Antibody variants against a cyclophilin-like protein

The target was a cyclophilin TM1367-like domain-containing protein from Nitrososphaerota.

Target sequence: MRKAVSLEFSELHEKVIIELDDSQSPKTVRAIINNLPIKVTVNRWGDELYTDETPVKAGEENAKSVVSLLDVAYWPEGSALCFFYGLTPISKQGKILPYSPVNIIGRIMSKPTANIQEFLKSVEKTHVSNKVPVTLSQL

Starting antibody Fv, numbered sequentially along each chain: VH: EVKLEESGGGLVQPGGSMKLSCVASRFDFPNHWMNWVRQSPEKGLEWVAQIKSRAKDYATHYAESVKGRFTISRDDSKSSVYLQMNNLRAEDTGIYYCTGGHFFNWGQGTLVTVSA VL: DIVMTQAAPSVPVTPGESVSISCRSSKSLLSSSGNNLLYWFLQRPGQSPQLLIYRASNQFSGVPDRFSGSGSGTAFTLRISRVEAEDVGVYYCMQHIEPPYTFGAGTKLELK

Backbone model:
Amino acid sequence: MRKAVSLEFSELHEKVIIELDDSQSPKTVRAIINNLPIKVTVNRWGDELYTDETPVKAGEENAKSVVSLLDVAYWPEGSALCFFYGLTPISKQGKILPYSPVNIIGRIMSKPTANIQEFLKSVEKTHVSNKVPVTLSQL
Amino acid sequence: EVKLEESGGGLVQPGGSMKLSCVASRFDFPNHWMNWVRQSPEKGLEWVAQIKSRAKDYATHYAESVKGRFTISRDDSKSSVYLQMNNLRAEDTGIYYCTGGHFFNWGQGTLVTVSA
Amino acid sequence: DIVMTQAAPSVPVTPGESVSISCRSSKSLLSSSGNNLLYWFLQRPGQSPQLLIYRASNQFSGVPDRFSGSGSGTAFTLRISRVEAEDVGVYYCMQHIEPPYTFGAGTKLELK
Repeated sequence: MRKAVSLEFSELHEKVIIELDDSQSPKTVRAIINNLPIKVTVNRWGDELYTDETPVKAGEENAKSVVSLLDVAYWPEGSALCFFYGLTPISKQGKILPYSPVNIIGRIMSKPTANIQEFLKSVEKTHVSNKVPVTLSQL
Repeated sequence: EVKLEESGGGLVQPGGSMKLSCVASRFDFPNHWMNWVRQSPEKGLEWVAQIKSRAKDYATHYAESVKGRFTISRDDSKSSVYLQMNNLRAEDTGIYYCTGGHFFNWGQGTLVTVSA
Repeated sequence: DIVMTQAAPSVPVTPGESVSISCRSSKSLLSSSGNNLLYWFLQRPGQSPQLLIYRASNQFSGVPDRFSGSGSGTAFTLRISRVEAEDVGVYYCMQHIEPPYTFGAGTKLELK
């Protein structure tokens, strides 16, 4: 099953479309859908954006230690959502490495209005003063 | 760069108590698990305790040698993890390091000496 | 508890040589995610441990390419190609598959 959802950065006036895909992590994707809308804050870690703790509770499900560009994942250790716009600080040899294994739940389907690096910088700037609020919602 | 700084070590008599602190910076502390690891000439590196994040209900785990005597805790608003050590014994002597849940970053350590 | 064994307490080396340090575990370190939860640390004299290799074969950020890890299950190797003087110290393996997390006794790399 595939389902489009929006990730809205209200303070940045950005809206990103994500396609949830239950092929790899069906229990995790179901838990995410059942908790929509999800209101959390986001942080930057290298070229990854990740959220604070969500209300979604799920264990490892086909968890990966290497992810692909534009993957969206659930991080069981932190009960958080992860958005991979590029390399993390621990990445090596061009492979995108999450902090610890993550359940792949979908992909980023749209690009922010600004280019990716300017977008990530705007998240980082807002984070320095306050946490960046985001809402994940059904379309 | 992540930075972990331990403090609170020193000289203490057997049976005494001591509280260690570790402050994290440049690190999203609330979402991460934390550990204490100690080092002595006799036993080498020895994991002591772990505290998980809020997402895991701040669950704690202890090495059997310290269970009932040591308490790990955290204050996310201060990006700090603590180790309360009670009923200290000579074999608790060592350098105490704080480190993250996956041991990526280590502090410089704080020396605890338990001696009469 | 999982016993981590580093059979060699020390390894003498000449700068420029390549060396291997072995570690064995009493139990498989292969997780359900397909990762071997084996870590290698270097402790230089007077310093805290620093991570070199995580999950058996991944170089940690900032670690020179001359350090590499291999192995699976219960047998693991750290290889240091073209050893430099700064590589002197004690190398520890650690398992992270289950508490209590346990370390090997260390292997000291010494200049001849």

All structures, and all verdicts on how a change affected binding, were computed rather than measured.

The first design made the heavy-chain change Ser53Asn in CDR-H2, where serine only grazed target Glu77. It ranked far higher than the start and became the incumbent. Asparagine formed a hydrogen bond to the Glu77 backbone, so its longer side chain probably bridged a gap that serine could not.

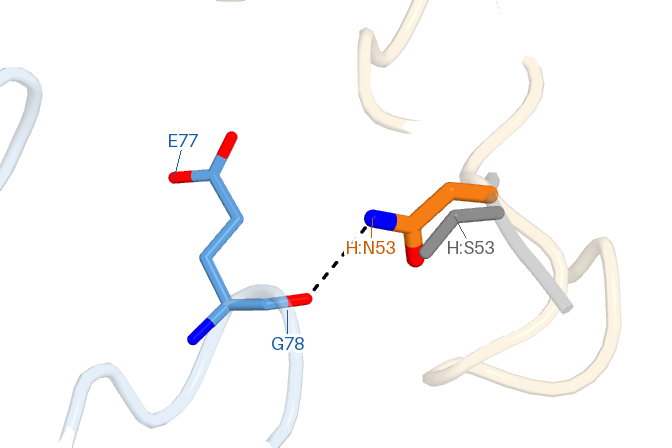
Heavy-chain Ser53Asn beside target Glu77 and Gly78, with the old side chain gray, the new one orange and target residues blue. These views use one predicted model apiece and draw its polar contacts as dashes; the text goes by what most predictions agree on, which may be fewer bonds.

The next design combined heavy-chain Asp28Tyr in CDR-H1 with light-chain Ser33Asp in CDR-L1. The aspartate had hydrogen-bonded to target Tyr50, and the serine had rested against target Ala63. The pair ranked far lower than the incumbent. No reliable arrangement of the complex emerged; either the bulky ring or the new charge near target Glu60 might have been responsible.

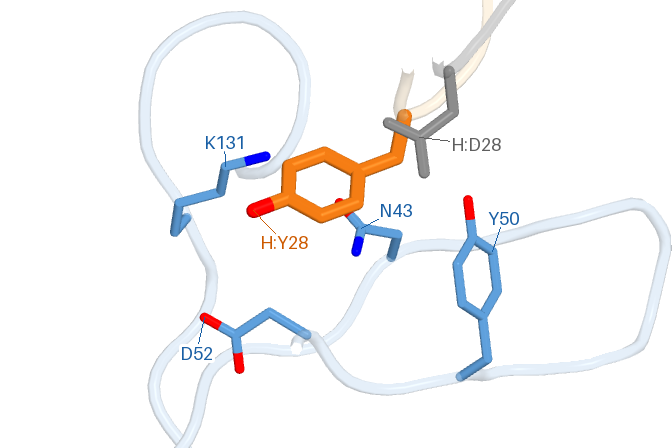
Heavy-chain Asp28Tyr with target Asn43, Tyr50, Asp52 and Lys131.

Heavy-chain Asp28Asn then replaced the same partner of target Tyr50 with a neutral amide. The ranking was essentially unchanged, and the incumbent stayed. Asparagine kept the hydrogen bond, suggesting that this contact did not need a negative charge.

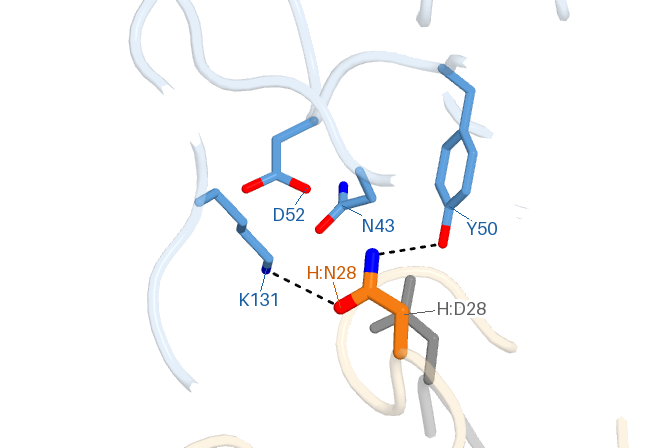
Heavy-chain Asp28Asn with target Asn43, Tyr50, Asp52 and Lys131.

Heavy-chain Arg54Tyr changed the CDR-H2 residue that formed a salt bridge with target Glu53. This design ranked far lower. It could not be placed on the target with confidence, but losing the charge pair was a plausible cause.

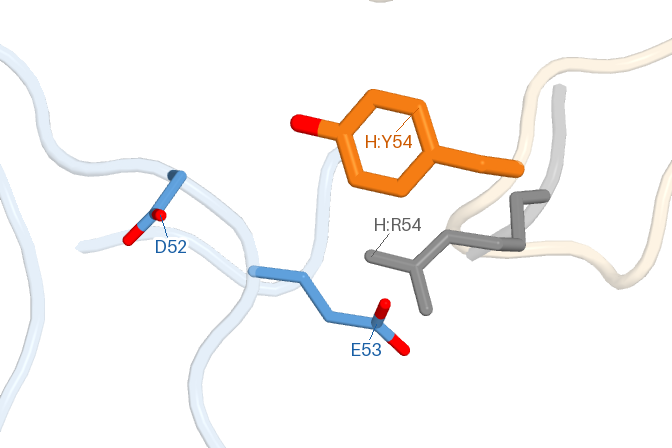
Heavy-chain Arg54Tyr near target Asp52 and Glu53.

Two light-chain changes followed, Ser33Gly and, in CDR-L2, Ser61Asp. Ser33 had lain against target Ala63, while Ser61 had brushed target Pro89 and Lys92. Together they ranked lower. Glycine scarcely reached Ala63, and aspartate kept only a faint contact with Pro89. Lost packing or a poorly accommodated charge could each have contributed.

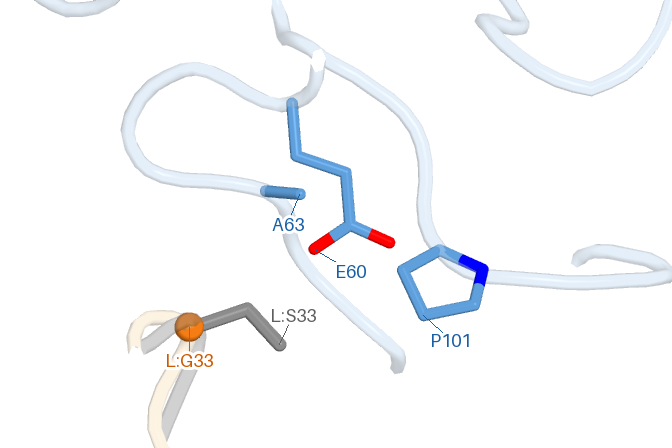
Light-chain Ser33Gly among target Glu60, Ala63 and Pro101.

In CDR-H1, heavy-chain Asn31Asp put a charge on a residue that leaned on target Trp75. The result ranked lower. Aspartate kept that contact and added both packing and a hydrogen bond with target Tyr50, so the contacts did not explain the decline. The cost of stripping water from a carboxylate beside aromatic rings may have outweighed the gain.

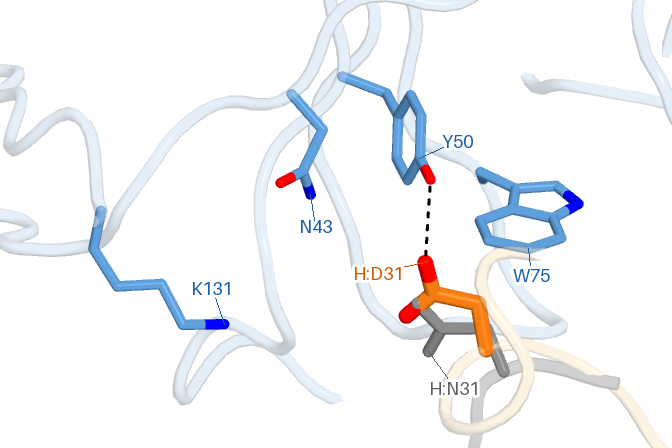
Heavy-chain Asn31Asp with target Asn43, Tyr50, Trp75 and Lys131.

Light-chain Ser33Met came with the light-chain framework change Tyr54Leu. The serine had contacted target Ala63, and the tyrosine had skimmed target Ile90 and Leu97. The design ranked about level with the incumbent and was not kept. Methionine lay against target Glu60 and Ala63, leucine only grazed Ile90, and light-chain Asp65 gained a salt bridge to target Lys92. The added contacts brought no evident net benefit.

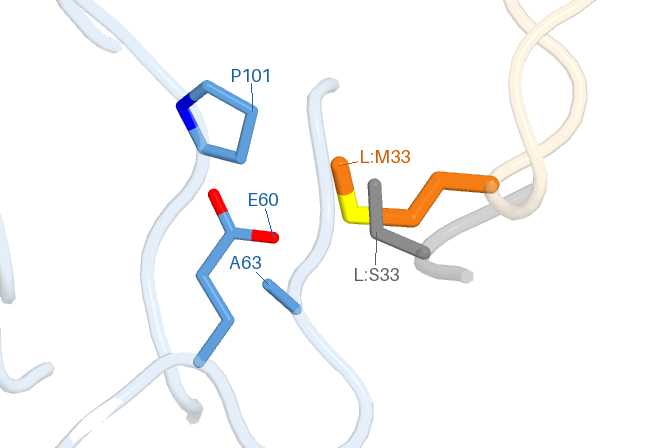
Light-chain Ser33Met among target Glu60, Ala63 and Pro101.

Heavy-chain His32Met in CDR-H1 was paired with light-chain Tyr54Phe. The histidine had both packed against and hydrogen-bonded to target Tyr99, while the light-chain tyrosine had made glancing contact with target Ile90 and Leu97. This design ranked far higher, and both changes entered the incumbent. Methionine kept the packing without the hydrogen bond, and phenylalanine settled against Ile90 and Leu97. Removing the hydroxyl plausibly suited that hydrophobic patch, although neither change was tested alone.

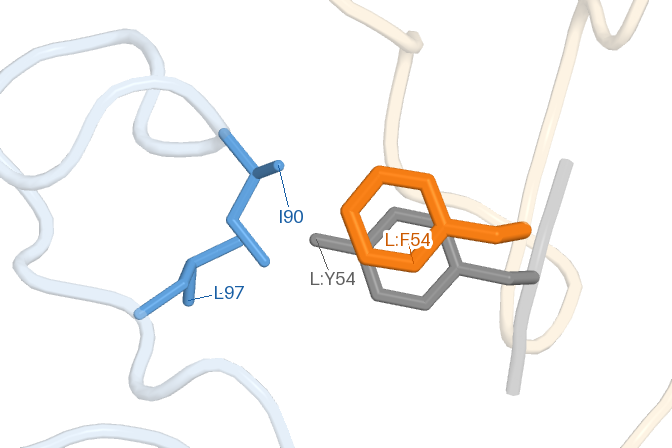
Light-chain Tyr54Phe beside target Ile90 and Leu97.

The heavy-chain changes Phe27Tyr, Trp33Glu and Lys56Tyr came together. In CDR-H1, Phe27 had no persistent target contact, whereas Trp33 lay against target Glu77, as did Lys56 of CDR-H2. The combination ranked lower. Tyr27 remained uninvolved and Tyr56 kept the packing, but Glu33 brought a negative charge close to Glu77. Heavy-chain Ala55 also lost contact with target Glu53 and Gly78, and heavy-chain His102 shifted its packing from target Ser100 to Glu77. Repulsion was a likely, though unisolated, cause.

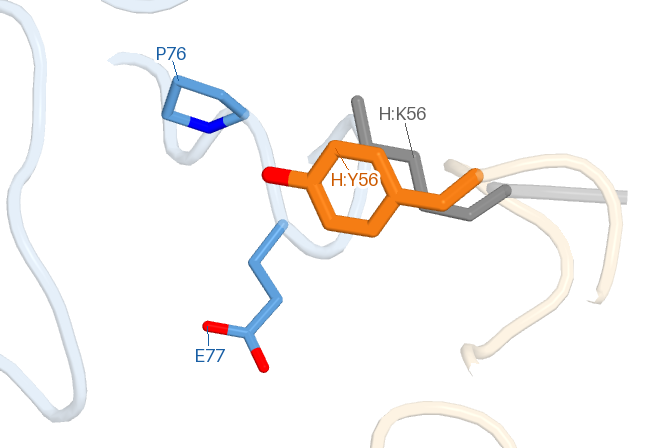
Heavy-chain Lys56Tyr beside target Pro76 and Glu77.

Heavy-chain Asp28Asn returned, now with light-chain Asn35Asp in CDR-L1 and His96Gly in CDR-L3. Asp28 had packed against and hydrogen-bonded to target Tyr50, Asn35 had hydrogen-bonded to target Ser65, and His96 had no lasting target contact. The design ranked higher, and all three changes were carried forward. Both hydrogen bonds survived, and glycine stayed out of contact. Light-chain Ser32 gained a hydrogen bond to target Glu60, light-chain Arg55 lost one to the backbone of target Tyr99, and heavy-chain His102 traded packing against target Ser100 for Glu77. Since Asp28Asn alone had been neutral earlier, the light-chain changes may have helped by resettling the loops, but the contacts gave no clear explanation.

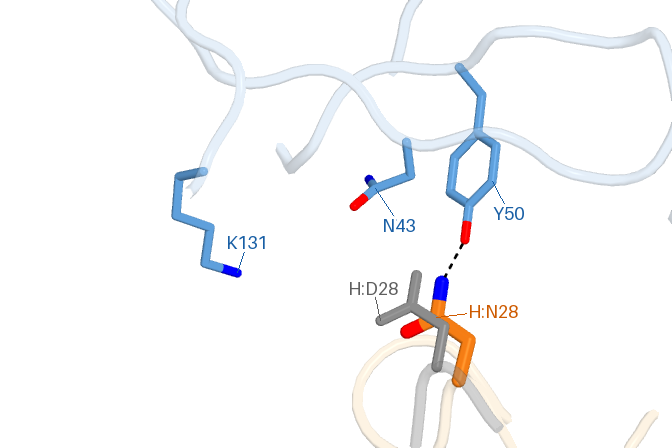
Heavy-chain Asp28Asn with target Asn43, Tyr50 and Lys131.

Another design joined heavy-chain Arg54Thr to light-chain Ser61Tyr. The arginine had paired with target Glu53, though close to the like charge of target Lys57, and the serine had hydrogen-bonded to the backbone of target Pro89. It ranked lower. Threonine offered Glu53 a hydrogen bond in place of the salt bridge, and tyrosine merely brushed Pro89. These losses apparently outweighed any relief of repulsion.

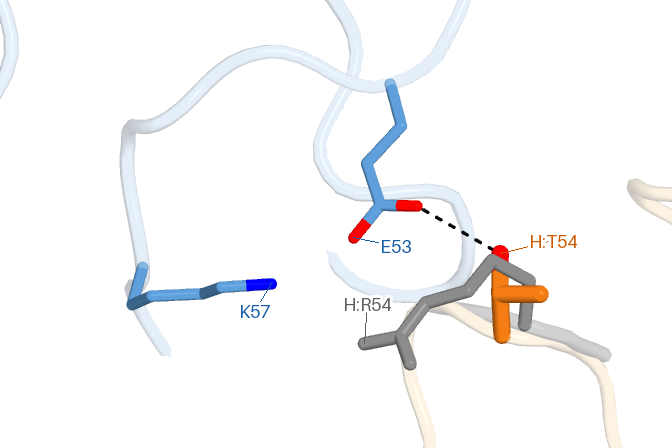
Heavy-chain Arg54Thr near target Glu53 and Lys57.

Light-chain Gln59Leu altered a CDR-L2 residue that lay against target Lys92 and hydrogen-bonded to it. The ranking hardly moved, and glutamine was retained. Leucine made only slight contact with Lys92, suggesting that the hydrogen bond was worth little, perhaps because water could replace it.

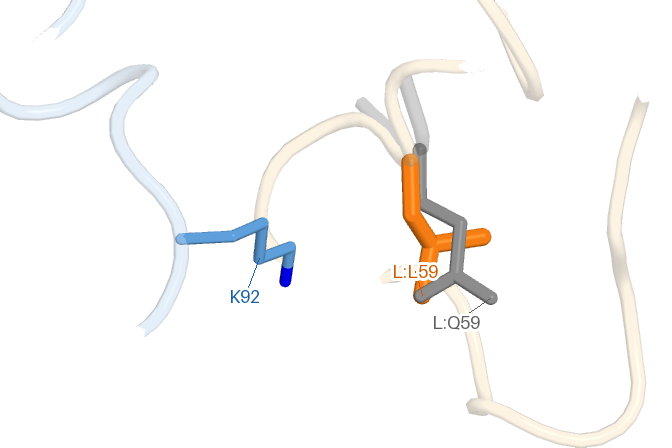
Light-chain Gln59Leu beside target Lys92.

Heavy-chain Arg54Leu was combined with light-chain Arg55Ala and Asn58Ser, both in CDR-L2. Arg54 had supplied the salt bridge to target Glu53, Arg55 had skimmed target Ser65, Ile90, Leu97 and Pro98, and Asn58 had rested on Leu97. This design ranked far lower. The new leucine hardly reached Glu53, alanine had no stable contact, and serine only grazed Leu97. The bond from light-chain Ser32 to target Glu60 also disappeared. Loosening the contacts of both chains probably compounded the damage.

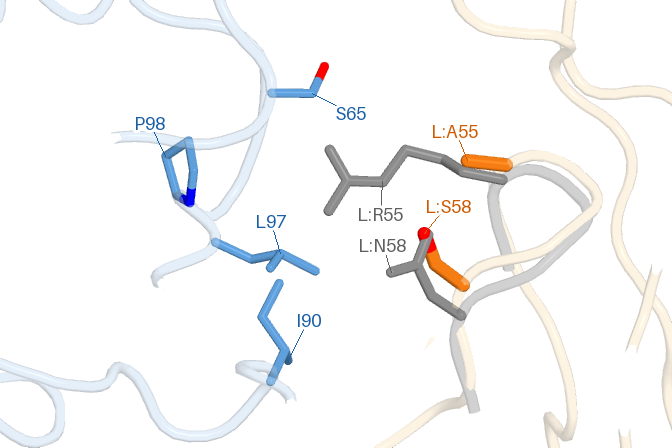
Light-chain Arg55Ala and Asn58Ser with target Ser65, Ile90, Leu97 and Pro98.

Heavy-chain Arg54Leu was also tried with heavy-chain Asn28Lys and light-chain Arg55Thr. Asn28 had hydrogen-bonded to target Tyr50, and the arginines had the contacts just described. The ranking was lower than the incumbent's. Lysine lay against target Trp45 and Tyr50 without the hydrogen bond, leucine again scarcely met target Glu53, and threonine held no target contact. The missing salt bridge was again a likely contributor.

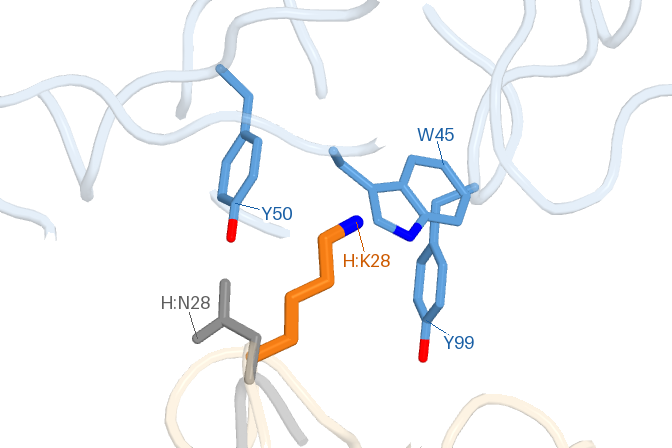
Heavy-chain Asn28Lys with target Trp45, Tyr50 and Tyr99.

Heavy-chain Gly101Tyr in CDR-H3 accompanied light-chain Phe54Ile and, in CDR-L2, Phe60Met. Gly101 had lightly touched target Tyr99, Phe54 had packed against target Ile90 and Leu97, and Phe60 had brushed target Ile90 and Lys92. The design ranked far lower. Tyrosine reached target Glu77, isoleucine only skimmed the hydrophobic patch, and methionine remained marginal. Light-chain Arg55 gained a hydrogen bond to the backbone of target Ser65, while light-chain Ser61 lost its bond to target Pro89. Poorer packing or a CDR-H3 strained by losing glycine could have been responsible.

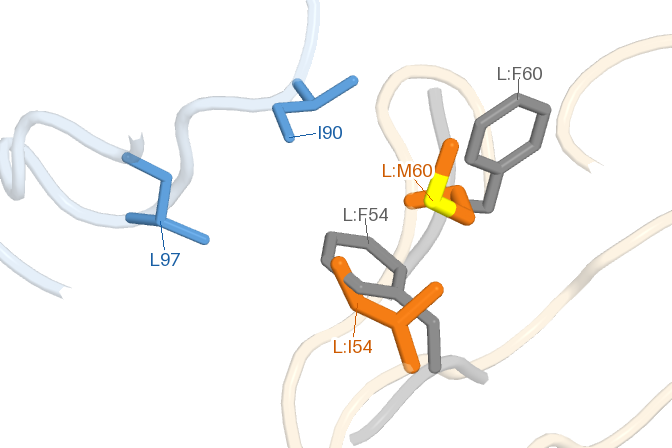
Light-chain Phe54Ile and Phe60Met near target Ile90 and Leu97.

The best design overall was the tenth, carrying heavy-chain Asp28Asn, His32Met and Ser53Asn with light-chain Asn35Asp, Tyr54Phe and His96Gly. It ranked far higher than the start, and its interface was predicted with confidence.

Final sequence: VH: EVKLEESGGGLVQPGGSMKLSCVASRFNFPNMWMNWVRQSPEKGLEWVAQIKNRAKDYATHYAESVKGRFTISRDDSKSSVYLQMNNLRAEDTGIYYCTGGHFFNWGQGTLVTVSA VL: DIVMTQAAPSVPVTPGESVSISCRSSKSLLSSSGDNLLYWFLQRPGQSPQLLIFRASNQFSGVPDRFSGSGSGTAFTLRISRVEAEDVGVYYCMQGIEPPYTFGAGTKLELK

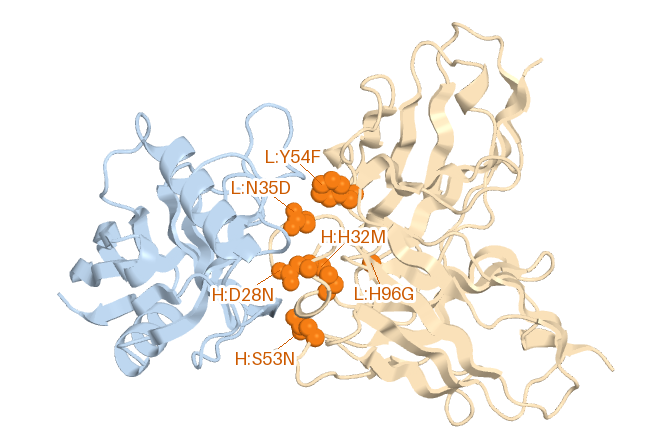
The final complex, with the target pale blue, the binder pale orange and side chains that differ from the start as orange spheres.

On the heavy chain, the predictions favored asparagine at 53 to reach the backbone of target Glu77 and arginine at 54 to pair with target Glu53; every design that replaced this arginine ranked lower. Heavy-chain Trp33, Lys56 and His102 surrounded Glu77, heavy-chain Phe104 covered target Ile90 and Tyr99, and a small hydrogen-bonding residue at heavy-chain 28 suited target Tyr50. On the light chain, with evidence only from combined changes, they favored phenylalanine at 54 against target Ile90 and Leu97, small polar residues at 35 and 61 for target Ser65 and Pro89, and retention of Arg55 and Asn58. They disfavored aspartate at heavy-chain 31 and, less certainly, an acid at heavy-chain 33 or tyrosine at heavy-chain 28 or 101.